Q: What chemical problem does this site on the Kineococcus anti-anti-sigma factor pose for a minibinder?

A: It is a largely helical surface where hydrophobic side chains lie among acidic and basic ones. A binder has to cover the greasy parts without stranding charges away from water.

Q: The target sequence is: MSTPSPEPSSPRSPDLREDRPDGLVTVERDGDRVLVHLSGEIDDELRLDLDEAAARVGTLLRSRPRAGGDAVHVEATGVSFMDSAGAAFLARLAVLARPARVSVAPSRTVAFLLDVTALADVLDVTGDVIEDVTGDVTDPDGRAGF

The starting binder is: HKSREERRREFKRRMREMRERIGPKKFRKLRKFLRELRDKFFKKLKKVLKKMGVEDAEELVEEYRRYNFEDLLELLREFGIDAEEFYYFVFSN

The two are predicted to dock like this:
Amino acid sequence: MSTPSPEPSSPRSPDLREDRPDGLVTVERDGDRVLVHLSGEIDDELRLDLDEAAARVGTLLRSRPRAGGDAVHVEATGVSFMDSAGAAFLARLAVLARPARVSVAPSRTVAFLLDVTALADVLDVTGDVIEDVTGDVTDPDGRAGF
Amino acid sequence: HKSREERRREFKRRMREMRERIGPKKFRKLRKFLRELRDKFFKKLKKVLKKMGVEDAEELVEEYRRYNFEDLLELLREFGIDAEEFYYFVFSN
């Protein structure tokens, strides 16, 4: 991907990876907690990466001192779409982190999914998605019931 | 305090808004996922109720099929079922 100055990398492509979903998951330590970054489309095409990420979270959690509060933070404000693969991943993180909790900073799409699946009851949703409460004509919840 | 009817109307509106946001293709995937999640939820719930000795588990599950997930989560709590583990098993299949 990078720099073939020519037009999009030569004519199209026999290369079938051109349609990567832009989904990305990364895991790193962030001070006292494990930081998981999600962006793009989090669906089954990312499943192997999600499995690897969950395993890495488990490893990092076992190697740190006992921490109260949220042991894992998921930064998901850049997620444009999420389905069952992403939901399963978040649920797995919640189990891995017990008895500590998992916080999630969601995009609008993720916040909707967490709410309608009730996963918001087993995660700490943070970062407050309701940046747009100007939706005065929106119904009372302005999507923010979330 | 909102009635179940009001919550259902709100859910339908939010689903329509989501369709506009992600487009019909992804929306169809989302609906399929939610339907499959509901099916797995009720299958697992029925098994749990039977193991607990609830004689009318099948009829109880049929009564609850029209509930949204928020109401269903409250039902789990009333039966003393750990919601985190329940959802993990539902997603893990």

What kind of evidence is there?

A: All structures and changes in binding here are computed, and none is confirmed by measurement. Each variant is compared with the parent, the best design up to that point.

Q: If the binder acquires N to D at position 68 and E to Q at position 84, which way does binding move?

A: Upward, by prediction, and this variant becomes the parent. Binder position 68, in a loop, has no steady target contact either way. In the binder's fifth helix, E84 forms salt bridges with target R98 and R101. Q84 instead packs against target A94, R98 and V122, and hydrogen-bonds to R98 and the V122 backbone. The pose shifts too, and this variant alone cannot separate the two replacements.

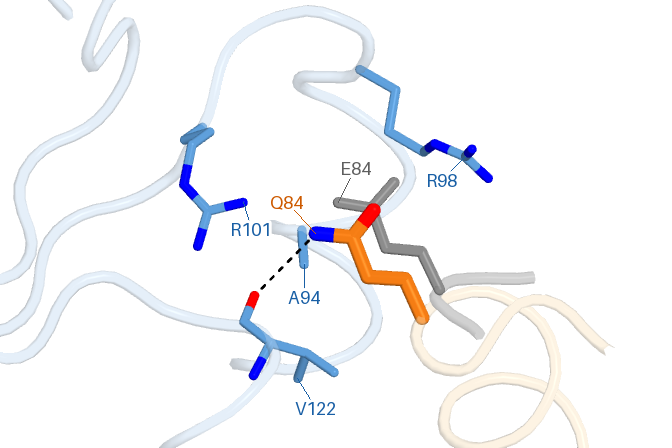
E to Q at position 84, with the old side chain gray, the new one orange, and target A94, R98, R101 and V122 blue. The close-ups each come from a single predicted structure, whose polar contacts are dashed; the description keeps to bonds found in a majority of the models.

Q: Does L to Y at position 34 gain or lose affinity?

A: Neither; predicted affinity is conserved, so the parent stays. In the binder's second helix, L34 only grazes target L113, V116 and T117. Tyrosine settles against V116, suggesting room for a ring but little reward.

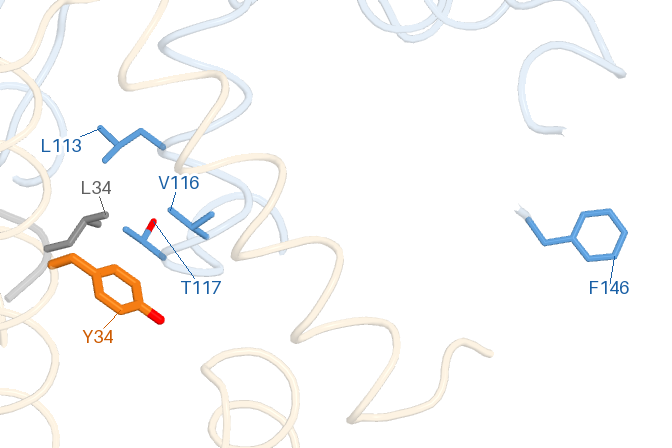
L to Y at position 34, beside target L113, V116 and T117.

Q: How does E to G at position 85 affect recognition of the target?

A: Modelled recognition looks essentially the same, and glycine is not kept. The binder's fifth helix loses a salt bridge to target R98, while its first helix rearranges its contacts. That bridge seems to contribute little overall.

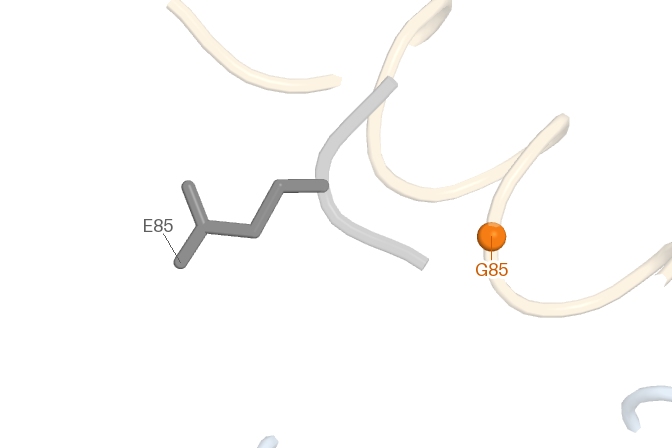
E to G at position 85, with the parent laid onto the new pose.

Q: Would you expect R to N at both positions 14 and 21 to loosen the binder's hold?

A: Yes, it is predicted to loosen, so both first-helix arginines stay. Binder N14 still touches target F112 but lacks the salt bridge to D115, and binder N21 loses contact with target R108. New salt bridges elsewhere do not compensate. The missing bridge is a plausible cause, though neither replacement is isolated.

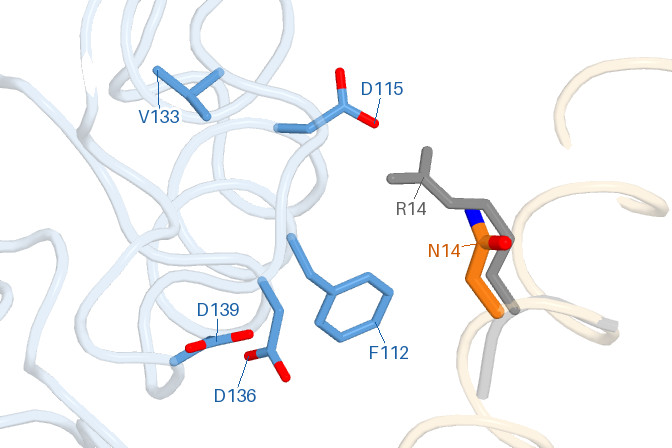
R to N at position 14, with target residues including F112 and D115.

Q: Assume R to E at position 21 is introduced. Is binding predicted to drop?

A: No, it is predicted to stay level, and the parent stands. Binder R21 lies against the like-charged target R108, whereas glutamate forms a salt bridge with it and hydrogen-bonds to target T109. These contacts look better, so they do not explain the flat result.

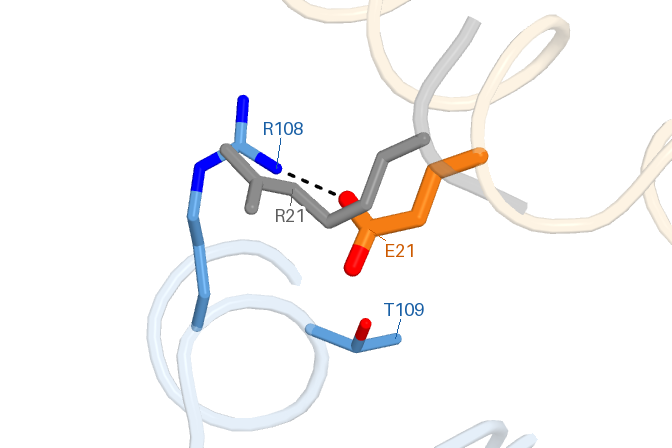
R to E at position 21, beside target R108 and T109.

Q: Where would binding go with L to M at position 34 and L to E at position 37?

A: Sharply downward, the predictions say, and both are discarded. In the parent's second helix, L37 rests on target T117 and L34 brushes the same patch. The variant cannot be placed reliably, so its contacts are unknown. Burying the glutamate's charge may be the trouble, but methionine could share the blame.

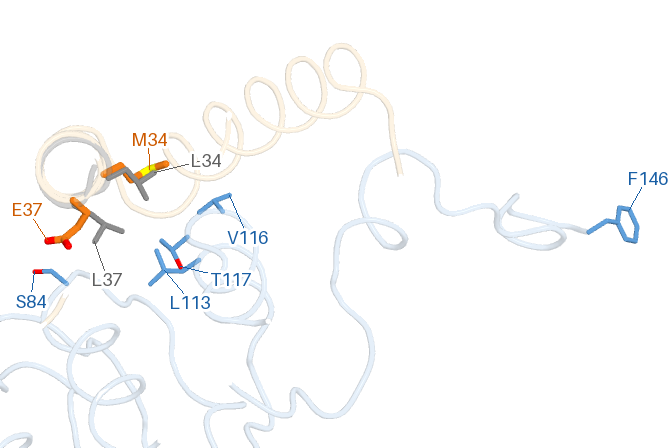
L to M at position 34 and L to E at position 37, with target L113, V116 and T117.

Q: Is affinity gained or lost with K to R at position 29?

A: Predicted affinity is gained, and the arginine is carried forward. In the binder's second helix, K29 lies against target F81 and pairs with D43. Arginine keeps both contacts and adds a salt bridge to target E41. Its broad guanidinium group probably spans this acidic loop better than lysine's single amine.

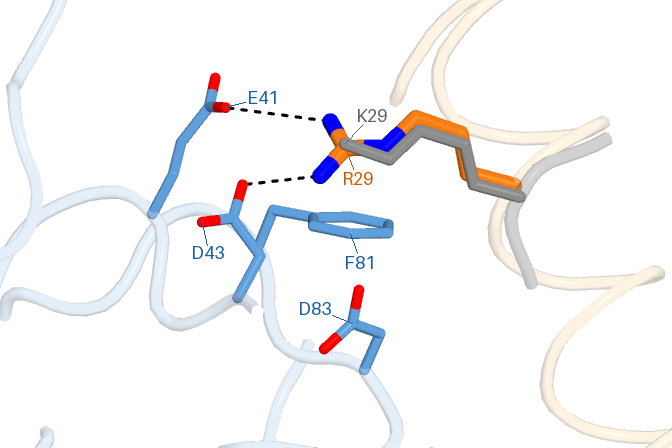
K to R at position 29, among target E41, D43, F81 and D83.

Q: What does M to I at position 18 do to recognition?

A: Recognition suffers in the prediction, so methionine stays in the binder's first helix. Both side chains touch target T109 and F112, which leaves the cause unclear. Branched isoleucine may fit less readily: the pose shifts, binder K26 approaches the like-charged target R20, and binder Q84 loses its packing against target R98.

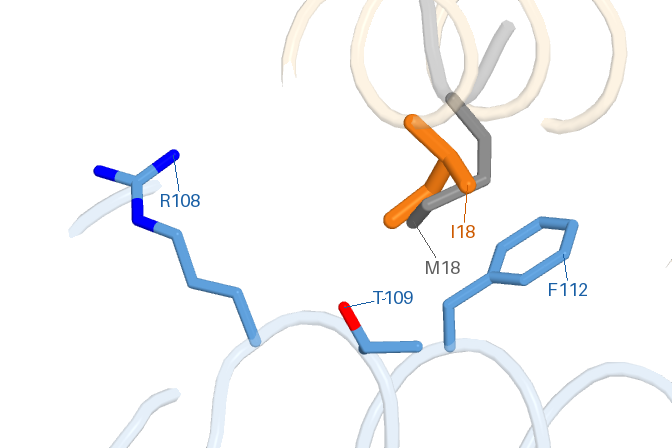
M to I at position 18, beside target R108, T109 and F112.

Q: Would E to L at position 85 loosen the hold?

A: No, it is expected to tighten it, and this variant becomes the parent. Leucine trades the salt bridge with target R98 for packing against V95 and R98. Since glycine also removes the charge but brings no gain, the benefit probably comes from the added nonpolar contact.

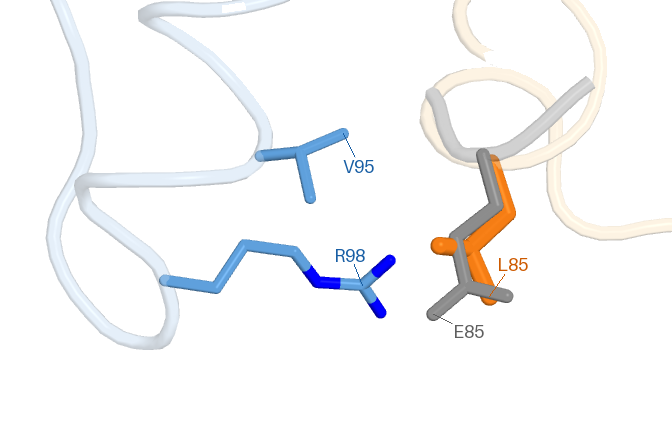
E to L at position 85, beside target V95 and R98.

Q: Suppose R to K at position 8 is introduced. Does binding drop?

A: No, it is predicted to hold level, and the parent is unchanged. Neither side chain at this first-helix position makes lasting contact with the target.

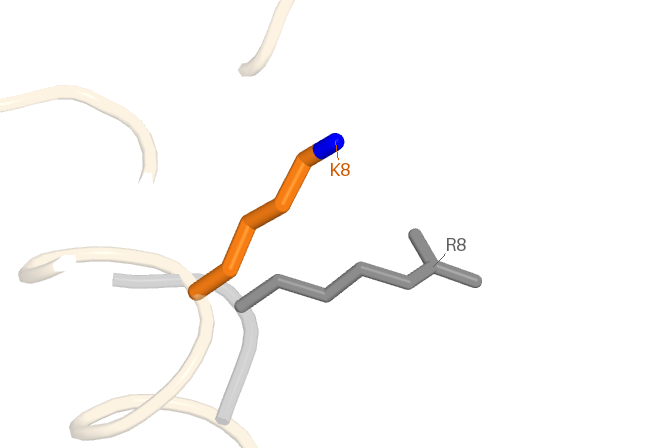
R to K at position 8, with no target residue close enough to draw.

Q: If the parent acquires L to F at position 37, which direction does binding take?

A: Upward, as computed, and phenylalanine is kept. Like leucine, it rests on target T117, and in the shifted pose binder F33 reaches that threonine too. The two rings plausibly cover this patch more fully.

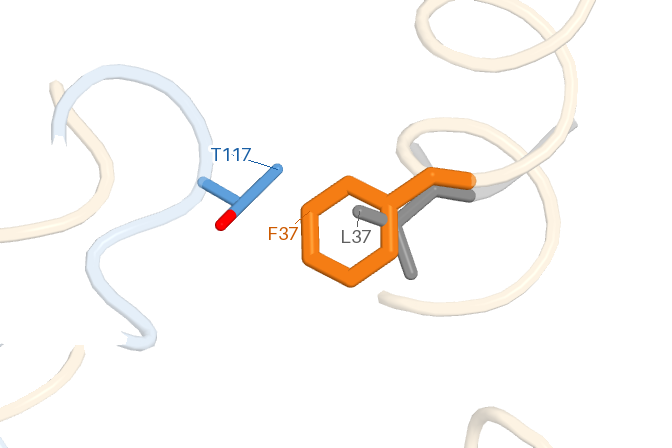
L to F at position 37, beside target T117.

Q: Does the variant with S to N at position 92 gain or lose affinity?

A: Neither, by prediction, so serine stays. This binder loop residue goes from having no steady contact to touching target A88 and hydrogen-bonding to its backbone. The new bond may merely replace one with water.

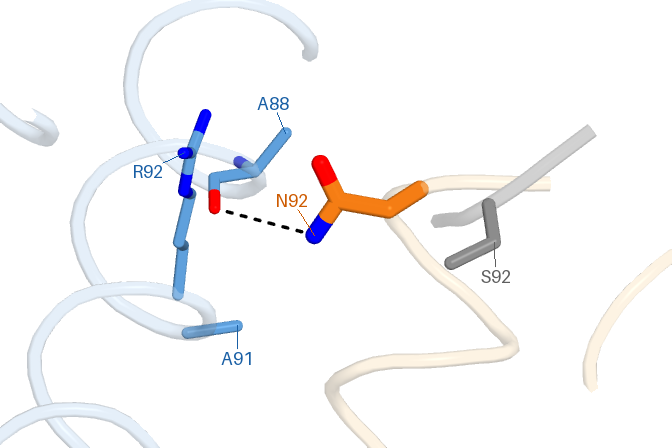
S to N at position 92, near target A88, A91 and R92.

Q: How does recognition respond to F to L at position 91?

A: It looks essentially the same in the model, and the parent stands. From the binder's fifth helix, F91 covers target A87, A88, A91 and L119. Leucine keeps all but target A91, which binder Y88 picks up, so a smaller hydrophobe apparently suffices.

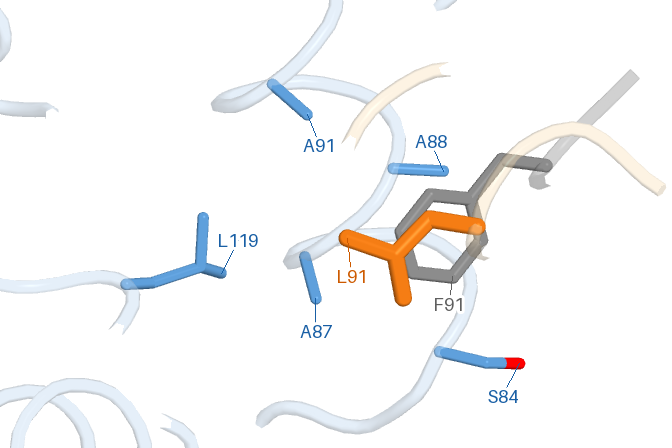
F to L at position 91, with target A87, A88, A91 and L119.

Q: Would you expect Q to E at position 84 to loosen the hold?

A: Yes, the predicted hold loosens, so glutamine stays. Glutamate regains a salt bridge with target R101 but loses the hydrogen bonds to R98 and the V122 backbone, along with the packing on V122. An amide can donate hydrogen bonds where a carboxylate cannot, which may be the difference. This lone reversal suggests that binder Q84 contributes to the earlier paired gain.

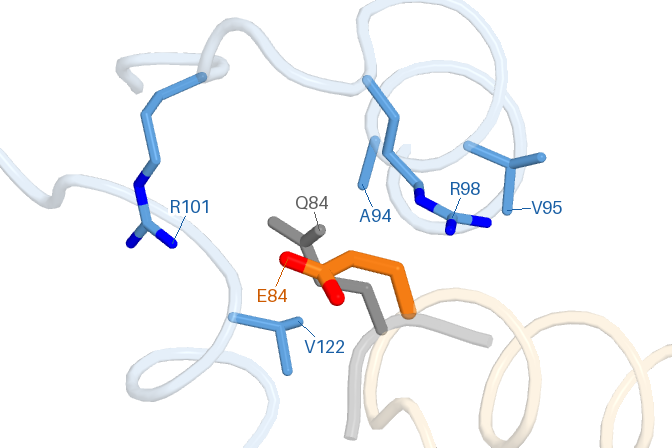
Q to E at position 84, with target A94, R98, R101 and V122.

Q: Assume F to Y at position 91. Is binding predicted to drop?

A: Yes, it is predicted to drop steeply, and phenylalanine stays. Tyrosine still touches target A87 and A88 but loses A91 and L119, and the shifted pose takes binder I22 off target F81. Given that leucine is tolerated, the likely problem is a hydroxyl pushed into a snug, nonpolar patch.

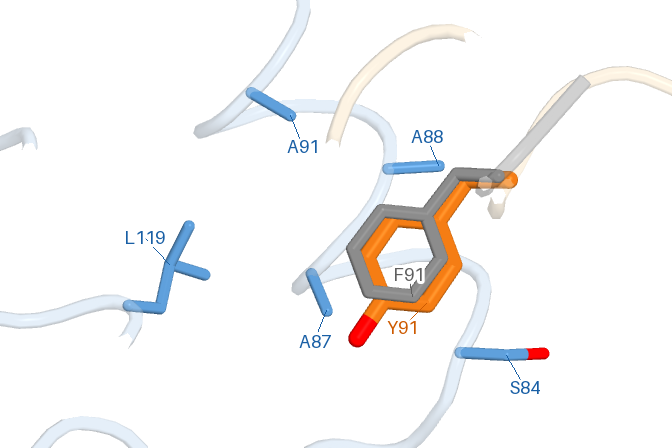
F to Y at position 91, with target S84, A87, A88, A91 and L119.

Q: Which way would binding move with R to V at position 14?

A: Far downward, in the prediction, so arginine stays. Binder R14 lies against target F112 and pairs with D115, while the variant has no trustworthy pose from which to read contacts. Valine, like asparagine earlier, cannot form that salt bridge, and its short, branched shape may also suit F112 poorly.

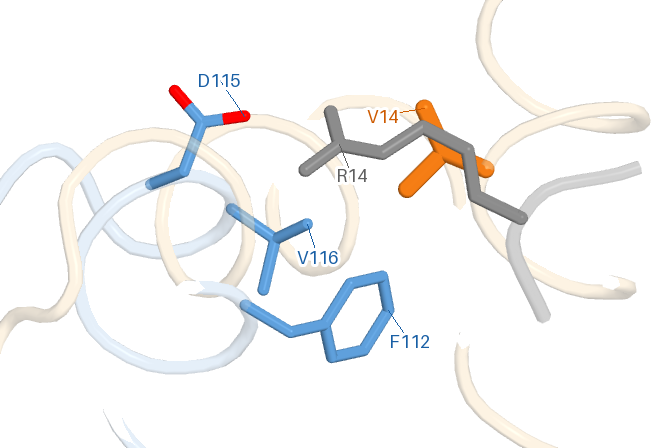
R to V at position 14, with the variant laid onto the parent's pose beside target F112, D115 and V116.

Q: Which design is best overall?

A: The one combining K to R at position 29, L to F at position 37, N to D at position 68, E to Q at position 84 and E to L at position 85. It is predicted to bind far better than the start, with a confidently modelled interface.

Its sequence is: HKSREERRREFKRRMREMRERIGPKKFRRLRKFLREFRDKFFKKLKKVLKKMGVEDAEELVEEYRRYDFEDLLELLREFGIDAQLFYYFVFSN

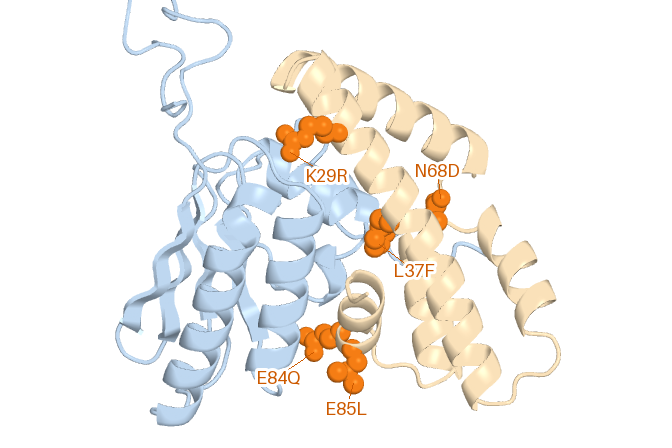
The whole final complex, with the target pale blue, the binder pale orange, and side chains that differ from the start as orange spheres.

Q: What does this target want from a binder?

A: The predictions favor a hydrophobic core: binder F33 and F37 over target T117, phenylalanine or leucine at binder position 91 against target A87 and L119, and binder L85 on target V95. Against target F112, they prefer methionine to isoleucine at binder position 18.

Around that core they favor particular polar partners: binder R14 for target D115, binder R29 for the acidic cluster around target D43, and binder Q84 for target R98 and the V122 backbone. Extra polar contacts from binder positions 21 and 92 bring no predicted gain. The predictions argue against a short, uncharged side chain at binder position 14, glutamate at 84, tyrosine at 91 and, less certainly, a negative charge at 37.